Mutating a nanobody against ribosomal protein S3

The surface this nanobody covers on its target, 30S ribosomal protein S3 from Bifidobacterium, has a largely hydrophobic helical face, a few charged side chains around the rim, and a short strand near the C-terminus. All structures and outcomes here come from structure prediction, and no binding was measured.

The target sequence, possibly one domain of the protein: MSVEYWTAAQVSEYLGGRPSPAALAVMRTRGKGPRFVKLGAKIPGCRNDTRPVRYPVKEVVRWAMENGLQSQTIAA

The starting nanobody: QVQLQESGGGLVQPGGSLRLSCAASGRISSRNTMSWFRQAPGKEREFVATAFRSDGSTFYADSVQGRFTVSRDNAKNTVYLQMNSLKPEDTAVYYCAITLGDYYDDLLIYWGQGTQVTVSS

Backbone model:
């Protein structure tokens, strides 16, 4: 497979424990956080979308770089 | 402040092996994830592998799965990357990264200087 995915739990762990999986869920409903996909077909008209969430690893990494404070070691 | 020092890069023939090390120093929170990335000339930096602190689990990019092994020594804040069955497409500068949160919930990412790995006959 050419696309790797993480679960919300793996995303949270990668990011240092914050946002938590619960916080990621809130972020998803508000259009924030790393881009994600839902597995399977959406059921038209259903208010509750219970499809499993997956995050493309490249999108998580991109989001972390855009939203994290970054520093790089420089030789003295 | 956190500093990262990679070592172990070099020139190797296809099919060969190298072992990278990266030691993190400074104030490092208990919740952190250490990862390896690489960047080939003219390409974006790409994810290679992650060693999660909390349960010791690991995760790999598909392109290196089965050939690379990441591990960490939590007492030394050191991550390792054992690279076997190297291919020319593995040629890149390899970067160590540590991702952690601070007291104020900021996401912090610290990078090493990088170490060159060249796979060529």
């Amino acid at each position: 497979m050419s696309v790797e995915y993480w679960t919300a739990a793996q995303v949270s762990e990668y990011l240092g424990g914050r946002p938590s999986p619960a916080a990621l869920a809130v972020m998803r409903t508000r259009g924030k956080g790393p881009r994600f996909v839902k597995l399977g077909a959406k059921i038209p008209g259903c208010r509750n979308d219970t499809r499993p969430v997956r995050y493309p690893v490249k999108e998580v990494v991109r989001w972390a770089m855009e939203n994290g404070l970054q520093s790089q070691t420089i030789a003295a | 402040q956190v500093q990262l020092q990679e070592s172990g890069g070099g020139l190797v023939q296809p099919g060969g092996s190298l072992r990278l090390s990266c030691a993190a120093s400074g104030r490092i929170s208990s919740r952190n994830t250490m990862s390896w990335f690489r960047q080939a000339p003219g390409k974006e930096r790409e994810f290679v592998a992650t060693a999660f602190r909390s349960d010791g689990s690991t995760f790999y990019a598909d392109s290196v799965q089965g050939r690379f092994t990441v591990s960490r020594d939590n007492a030394k804040n050191t991550v390792y990357l054992q690279m076997n069955s190297l291919k020319p497409e593995d040629t890149a500068v390899y970067y160590c990264a540590i991702t952690l949160g601070d007291y104020y919930d900021d996401l912090l990412i610290y990078w090493g200087q990088g170490t060159q790995v060249t796979v060529s006959s």

Residues are numbered sequentially along each chain, without an antibody numbering scheme. At the start, the binder's CDR1 and CDR2 sit around target E13 and Y14, while framework phenylalanines cover target W6, V57 and V61. The end of CDR3 and the framework after it pair with the target backbone from L69 to T73. Each design mutates one binder residue and is compared with the incumbent, the best design so far.

1. G101S adds a small side chain in CDR3, where the glycine only grazes target G16. Predicted affinity increases, and this design becomes the incumbent. The serine lies near target L15, G16 and R18 but touches each only lightly. Those contacts hardly explain the gain; replacing a flexible glycine may help settle the loop.

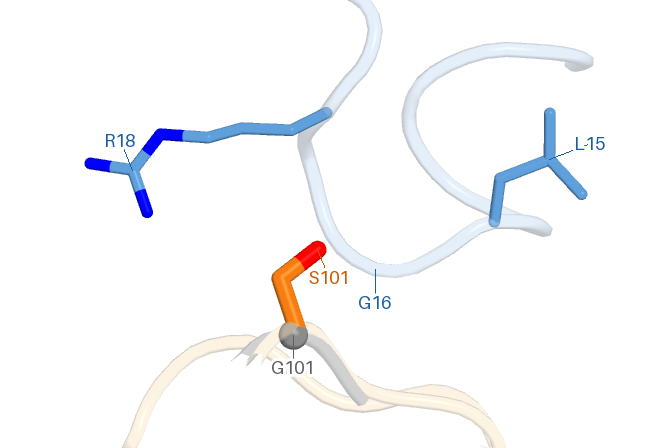
G101S beside target L15, G16 and R18, with the old side chain gray, the new one orange and target residues blue, as in all the close-ups. Throughout, dashed lines are the polar contacts of just the one model drawn; the discussion ignores those that don't recur across predictions.

2. R53Y replaces a CDR2 arginine whose backbone hydrogen-bonds to target E13. Predicted affinity is essentially unchanged, so the incumbent stays. Tyrosine keeps the same bond, which probably explains the tolerance: a main-chain contact can survive a very different side chain. Elsewhere, CDR3 gains contacts with target R18 while binder F52 loses touch with target Y14.

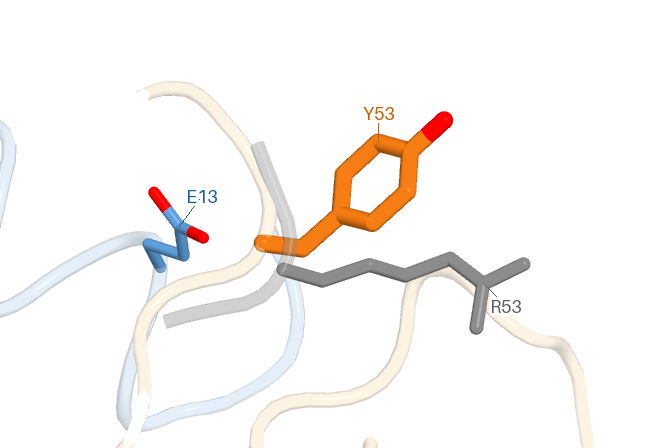
R53Y next to target E13.

3. L107N puts an amide in place of a CDR3 leucine that rests against target L15, A64 and G68 and pairs its backbone with L69. The design underperforms in silico by a wide margin and is dropped. The prediction no longer settles on a reliable placement for the binder. A short, polar side chain is likely a poor match for this hydrophobic hollow.

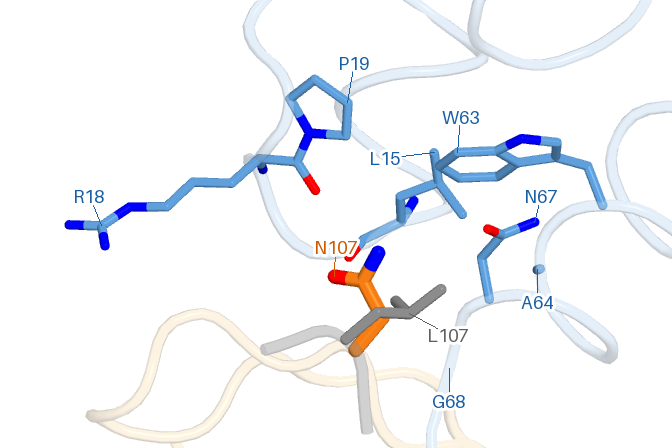
L107N among target residues including L15, W63, A64 and G68.

4. L108Q changes the next CDR3 leucine, which lies against target L69. The mutation is computed to be neutral and is not kept. Glutamine leans on L69 too, although binder D106 loses its contact there. Unlike its neighbor, position 108 appears to need no strongly hydrophobic residue.

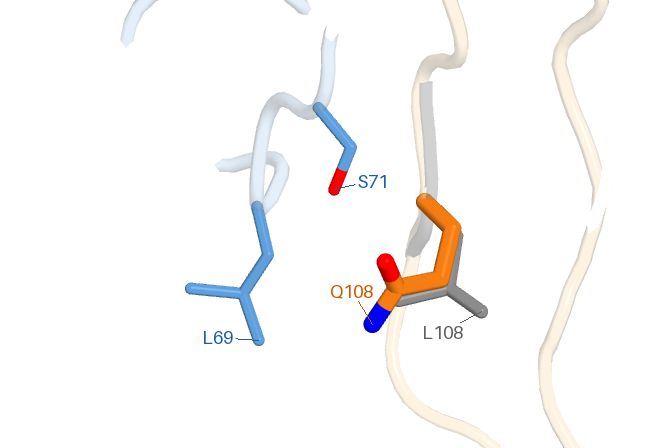
L108Q with target L69 and S71.

5. L108H tries an imidazole ring in place of the same leucine on target L69. In silico, the design draws level with the incumbent, which stays. Histidine preserves the packing and adds a hydrogen bond to target S71, while binder D106 again leaves L69. A hydrogen bond that merely replaces one to water may bring little net benefit.

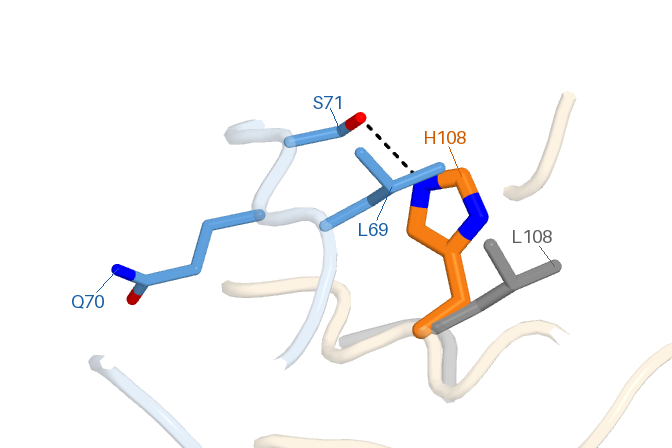
L108H beside target L69, Q70 and S71.

6. D106H removes the negative charge from a CDR3 residue that also contacts target L69. Predicted affinity holds steady, and the aspartate is retained. Histidine only brushes L69, suggesting that the original contact contributes little.

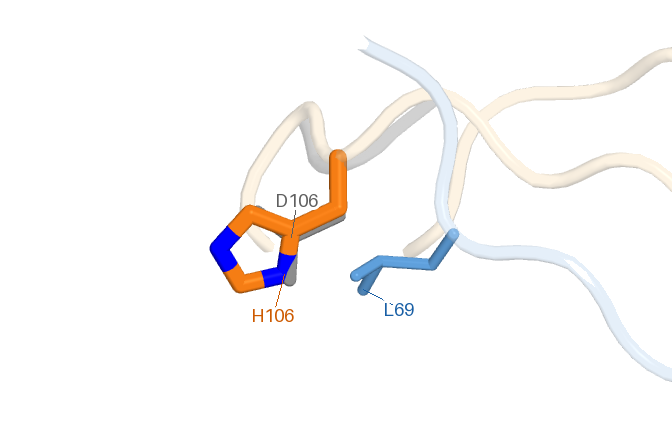
D106H near target L69.

7. F52R swaps out a CDR2 phenylalanine that, in the incumbent, nestles among target W6, Q10, E13 and Y14. The mutation is computed to be unfavorable and is discarded. Arginine keeps only the contact with E13, and the backbones of binder R53 and S54 lose their hydrogen bonds to that glutamate. The nonpolar ring probably both fills this site and positions the loop, which a flexible, charged chain does less well.

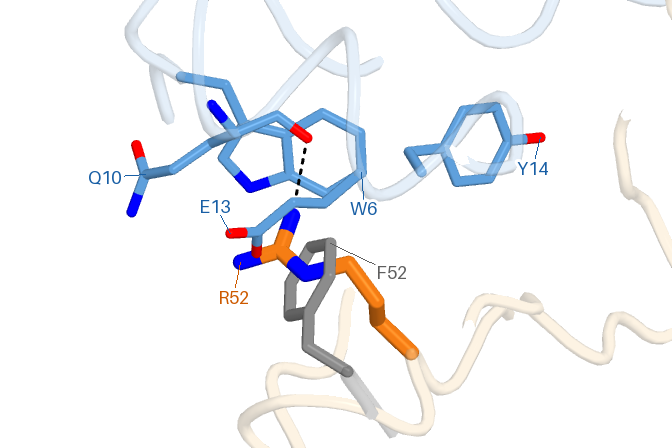
F52R among target W6, Q10, E13 and Y14.

8. L107M returns to the leucine on target L15, A64 and G68, this time with methionine. There is no appreciable change in predicted affinity, so leucine stays. Methionine holds those contacts and the backbone pairing with L69, and also reaches target W63 and N67. Read alongside L107N, this suggests that hydrophobic bulk matters here more than exact shape.

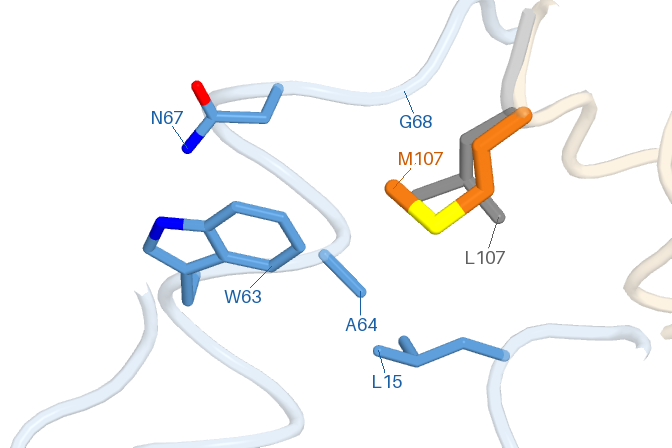
L107M with target L15, W63, A64, N67 and G68.

9. D102S shortens and neutralizes a CDR3 aspartate that makes only glancing contact with target R18. The design neither outperforms nor underperforms in silico and is set aside. Serine has no persistent contact with the target. Although the original charges are opposite, they seem too loosely paired to matter.

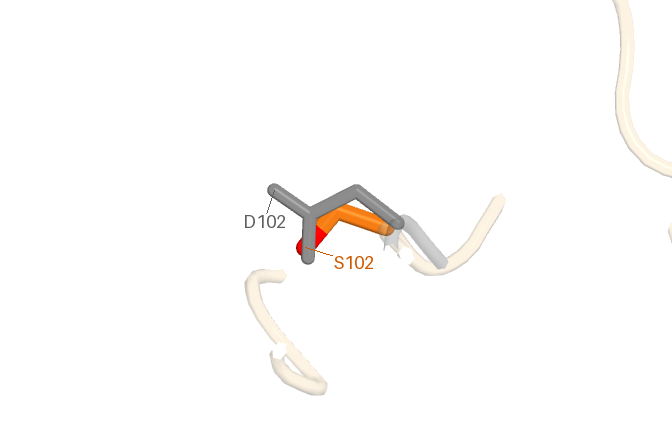
D102S, with no target residue close enough to be drawn.

10. F52Y adds a hydroxyl to the ring that sits among target W6, Q10, E13 and Y14. Predicted affinity decreases, and phenylalanine remains. Like arginine, tyrosine contacts only E13, and the same backbone bonds from binder R53 and S54 disappear. Aromatic character alone is apparently insufficient: both replacements are longer and more polar than phenylalanine, and the site may have no room for such a tip.

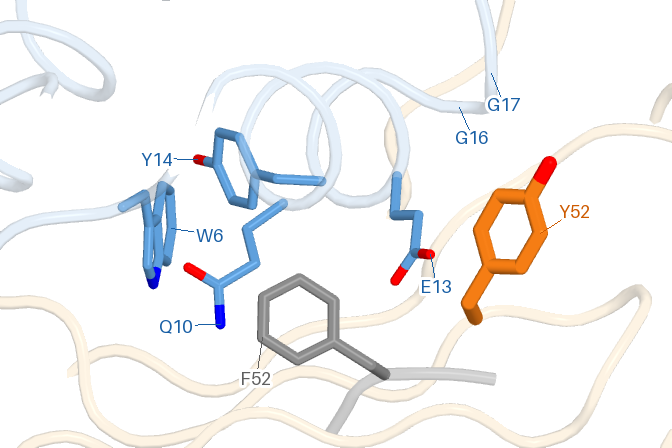
F52Y among target residues including W6, Q10, E13 and Y14.

11. D106N converts the aspartate on target L69 to its amide. The computed effect is negligible, and the incumbent stands. Asparagine, like histidine, just skims L69. Together the two variants suggest that neither the charge nor the packing at position 106 is important.

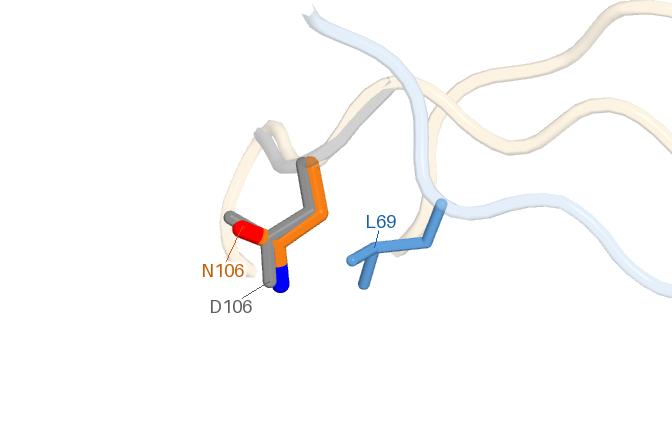
D106N near target L69.

12. T33R replaces a CDR1 threonine that hydrogen-bonds to the backbone of target E13 and rests on Y14. This design underperforms in silico and is not carried forward. Arginine touches both residues and forms a salt bridge with E13, but the backbone bond goes, as does the packing of binder F52 on Y14 and binder D105 on target R18. Making room for a long side chain may cost more than the salt bridge returns.

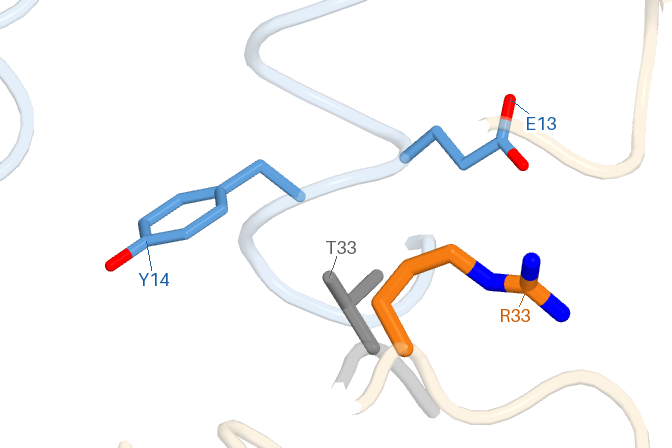
T33R against target E13 and Y14.

13. T33E places glutamate at that same threonine, beside target E13 and Y14. Predicted affinity decreases sharply, so threonine stays. No dependable binding arrangement emerges, leaving no new contacts to interpret. Since both charges fare poorly, the position probably favors a small, neutral residue, and repulsion from E13 could explain why glutamate does worse than arginine.

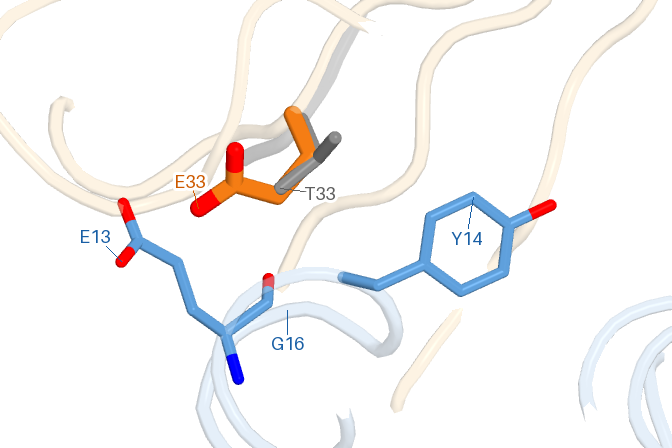
T33E overlaid on the incumbent's pose, with target E13, Y14 and G16.

14. S101Q lengthens the incumbent's serine, which lightly touches target L15, G16 and R18. The change is computed to be neutral, and serine is kept. Glutamine hydrogen-bonds to the backbones of L15 and R18, and also packs on and bonds to R18 itself. Farther off, binder E44 gains a salt bridge with target K58, while binder W111 loses a backbone bond to target T73. The added contacts may be offset by that loss and by the cost of ordering a longer side chain.

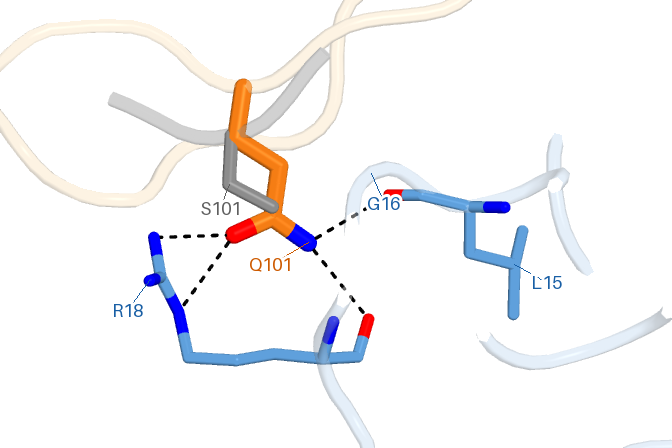
S101Q beside target L15, G16 and R18.

15. I109Q alters a CDR3 isoleucine that lies on target A64 and Q70 and pairs its backbone with L69 and S71. The design outperforms the incumbent in silico and takes its place. Glutamine keeps all of this and adds hydrogen bonds to Q70 and the backbone of target M65. Its amide likely satisfies polar groups that isoleucine could only cover. The gain comes even though binder T33 loses its bond to target E13 and binder F52 its contact with Y14.

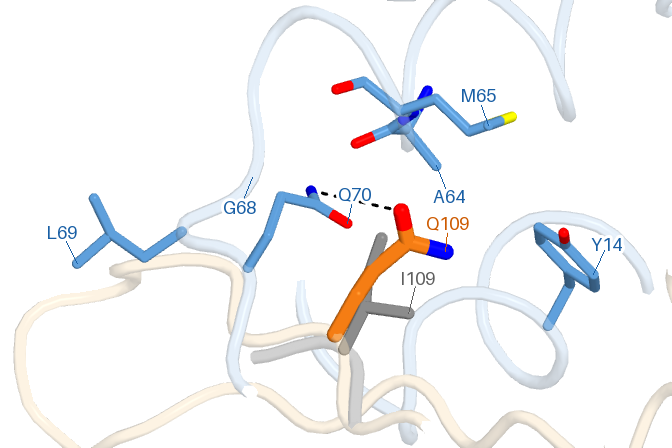
I109Q among target residues including A64, M65, L69 and Q70.

16. T50P introduces proline in CDR2, where the threonine contacts target W6. The mutation is computed to be favorable, giving a new incumbent. Proline still rests on W6, while binder F47 and F52 now reach target Y14 and binder T33 regains its bond to the E13 backbone. Binder S54 gives up its hydrogen bonds to E13. The rigid, nonpolar ring may suit the tryptophan and help seat the neighboring phenylalanines.

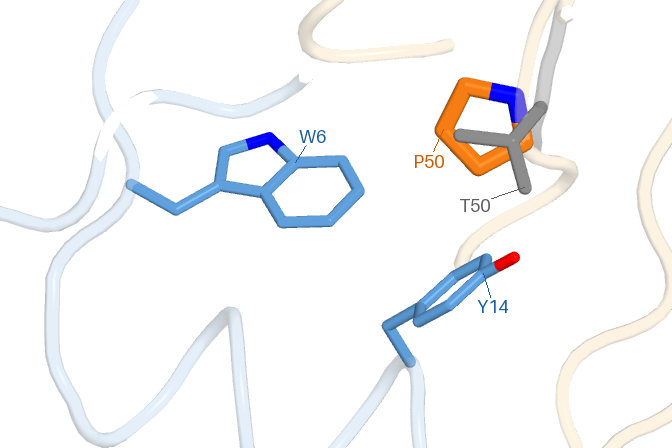
T50P with target W6 and Y14.

17. L108H is tested again, replacing the leucine on target L69 in an incumbent that now includes Q109 and P50. Predicted affinity stays about the same, and leucine is retained. Histidine once more packs on L69 and hydrogen-bonds to target S71. The same result in a different background supports the view that this position is permissive.

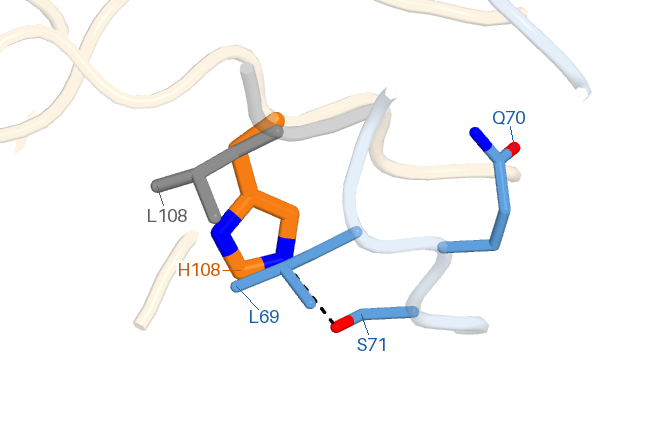
L108H in the updated background, beside target L69, Q70 and S71.

18. S35T adds a methyl group to a CDR1 serine that sits at the edge of contact with target Y14. The mutation is computed to be strongly unfavorable and is dropped. Threonine now packs on Y14, but binder F47 no longer does. Binder S54 recovers its bonds to target E13, and binder F59 contacts target W6. Crowding around Y14 is a plausible cause, though these shifts do not readily explain so large a loss.

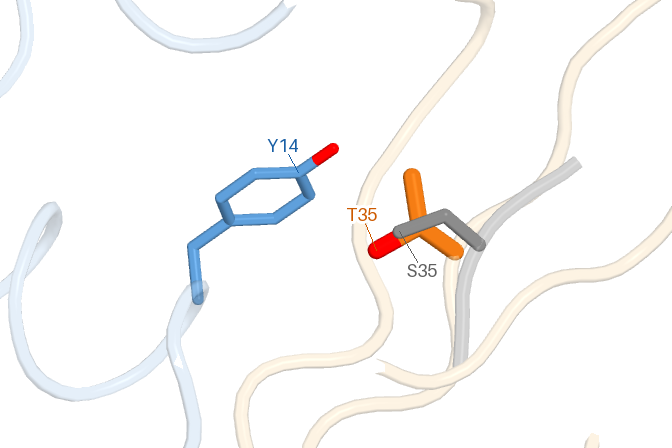
S35T next to target Y14.

The best design overall is design 16, which carries G101S, I109Q and T50P. It outperforms the starting nanobody in silico by a large margin, although its interface is predicted with only moderate confidence.

Its sequence: QVQLQESGGGLVQPGGSLRLSCAASGRISSRNTMSWFRQAPGKEREFVAPAFRSDGSTFYADSVQGRFTVSRDNAKNTVYLQMNSLKPEDTAVYYCAITLSDYYDDLLQYWGQGTQVTVSS

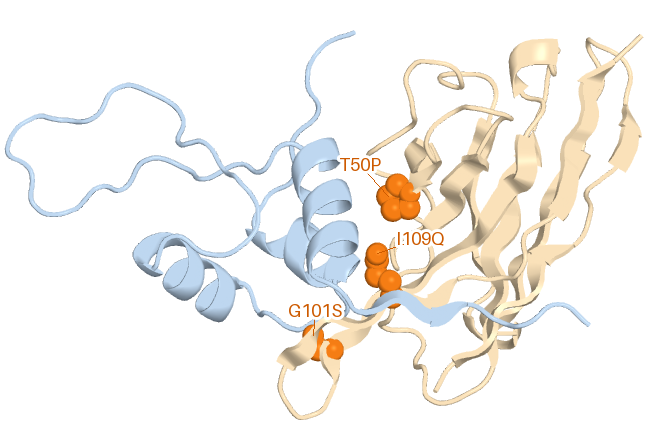
The final complex, with the target pale blue, the binder pale orange and the side chains that differ from the start as orange spheres.

What does this target want from a binder? The predictions favor nonpolar cover for its helical face: phenylalanine at binder position 52, proline at 50 against target W6, and leucine or methionine at 107 against target L15 and A64. Along the target strand, binder residues 107, 109 and 111 pair backbone to backbone, and glutamine is favored at 109, where it can also bond to target Q70. Binder F37, F47, F59 and W111 add aromatic packing and D105 forms a salt bridge with target R18, but these were never mutated, so their contributions are untested.

Near target E13 and Y14, the predictions favor small, neutral side chains, with threonine at binder 33 and serine at 35. At 101, serine is preferred to glycine, and glutamine does about as well. Positions 53, 102, 106 and 108 tolerate the substitutions tried, without computed benefit. The predictions argue against a charge at 33, a longer polar-tipped residue at 52, a short polar one at 107, and even an extra methyl group at 35.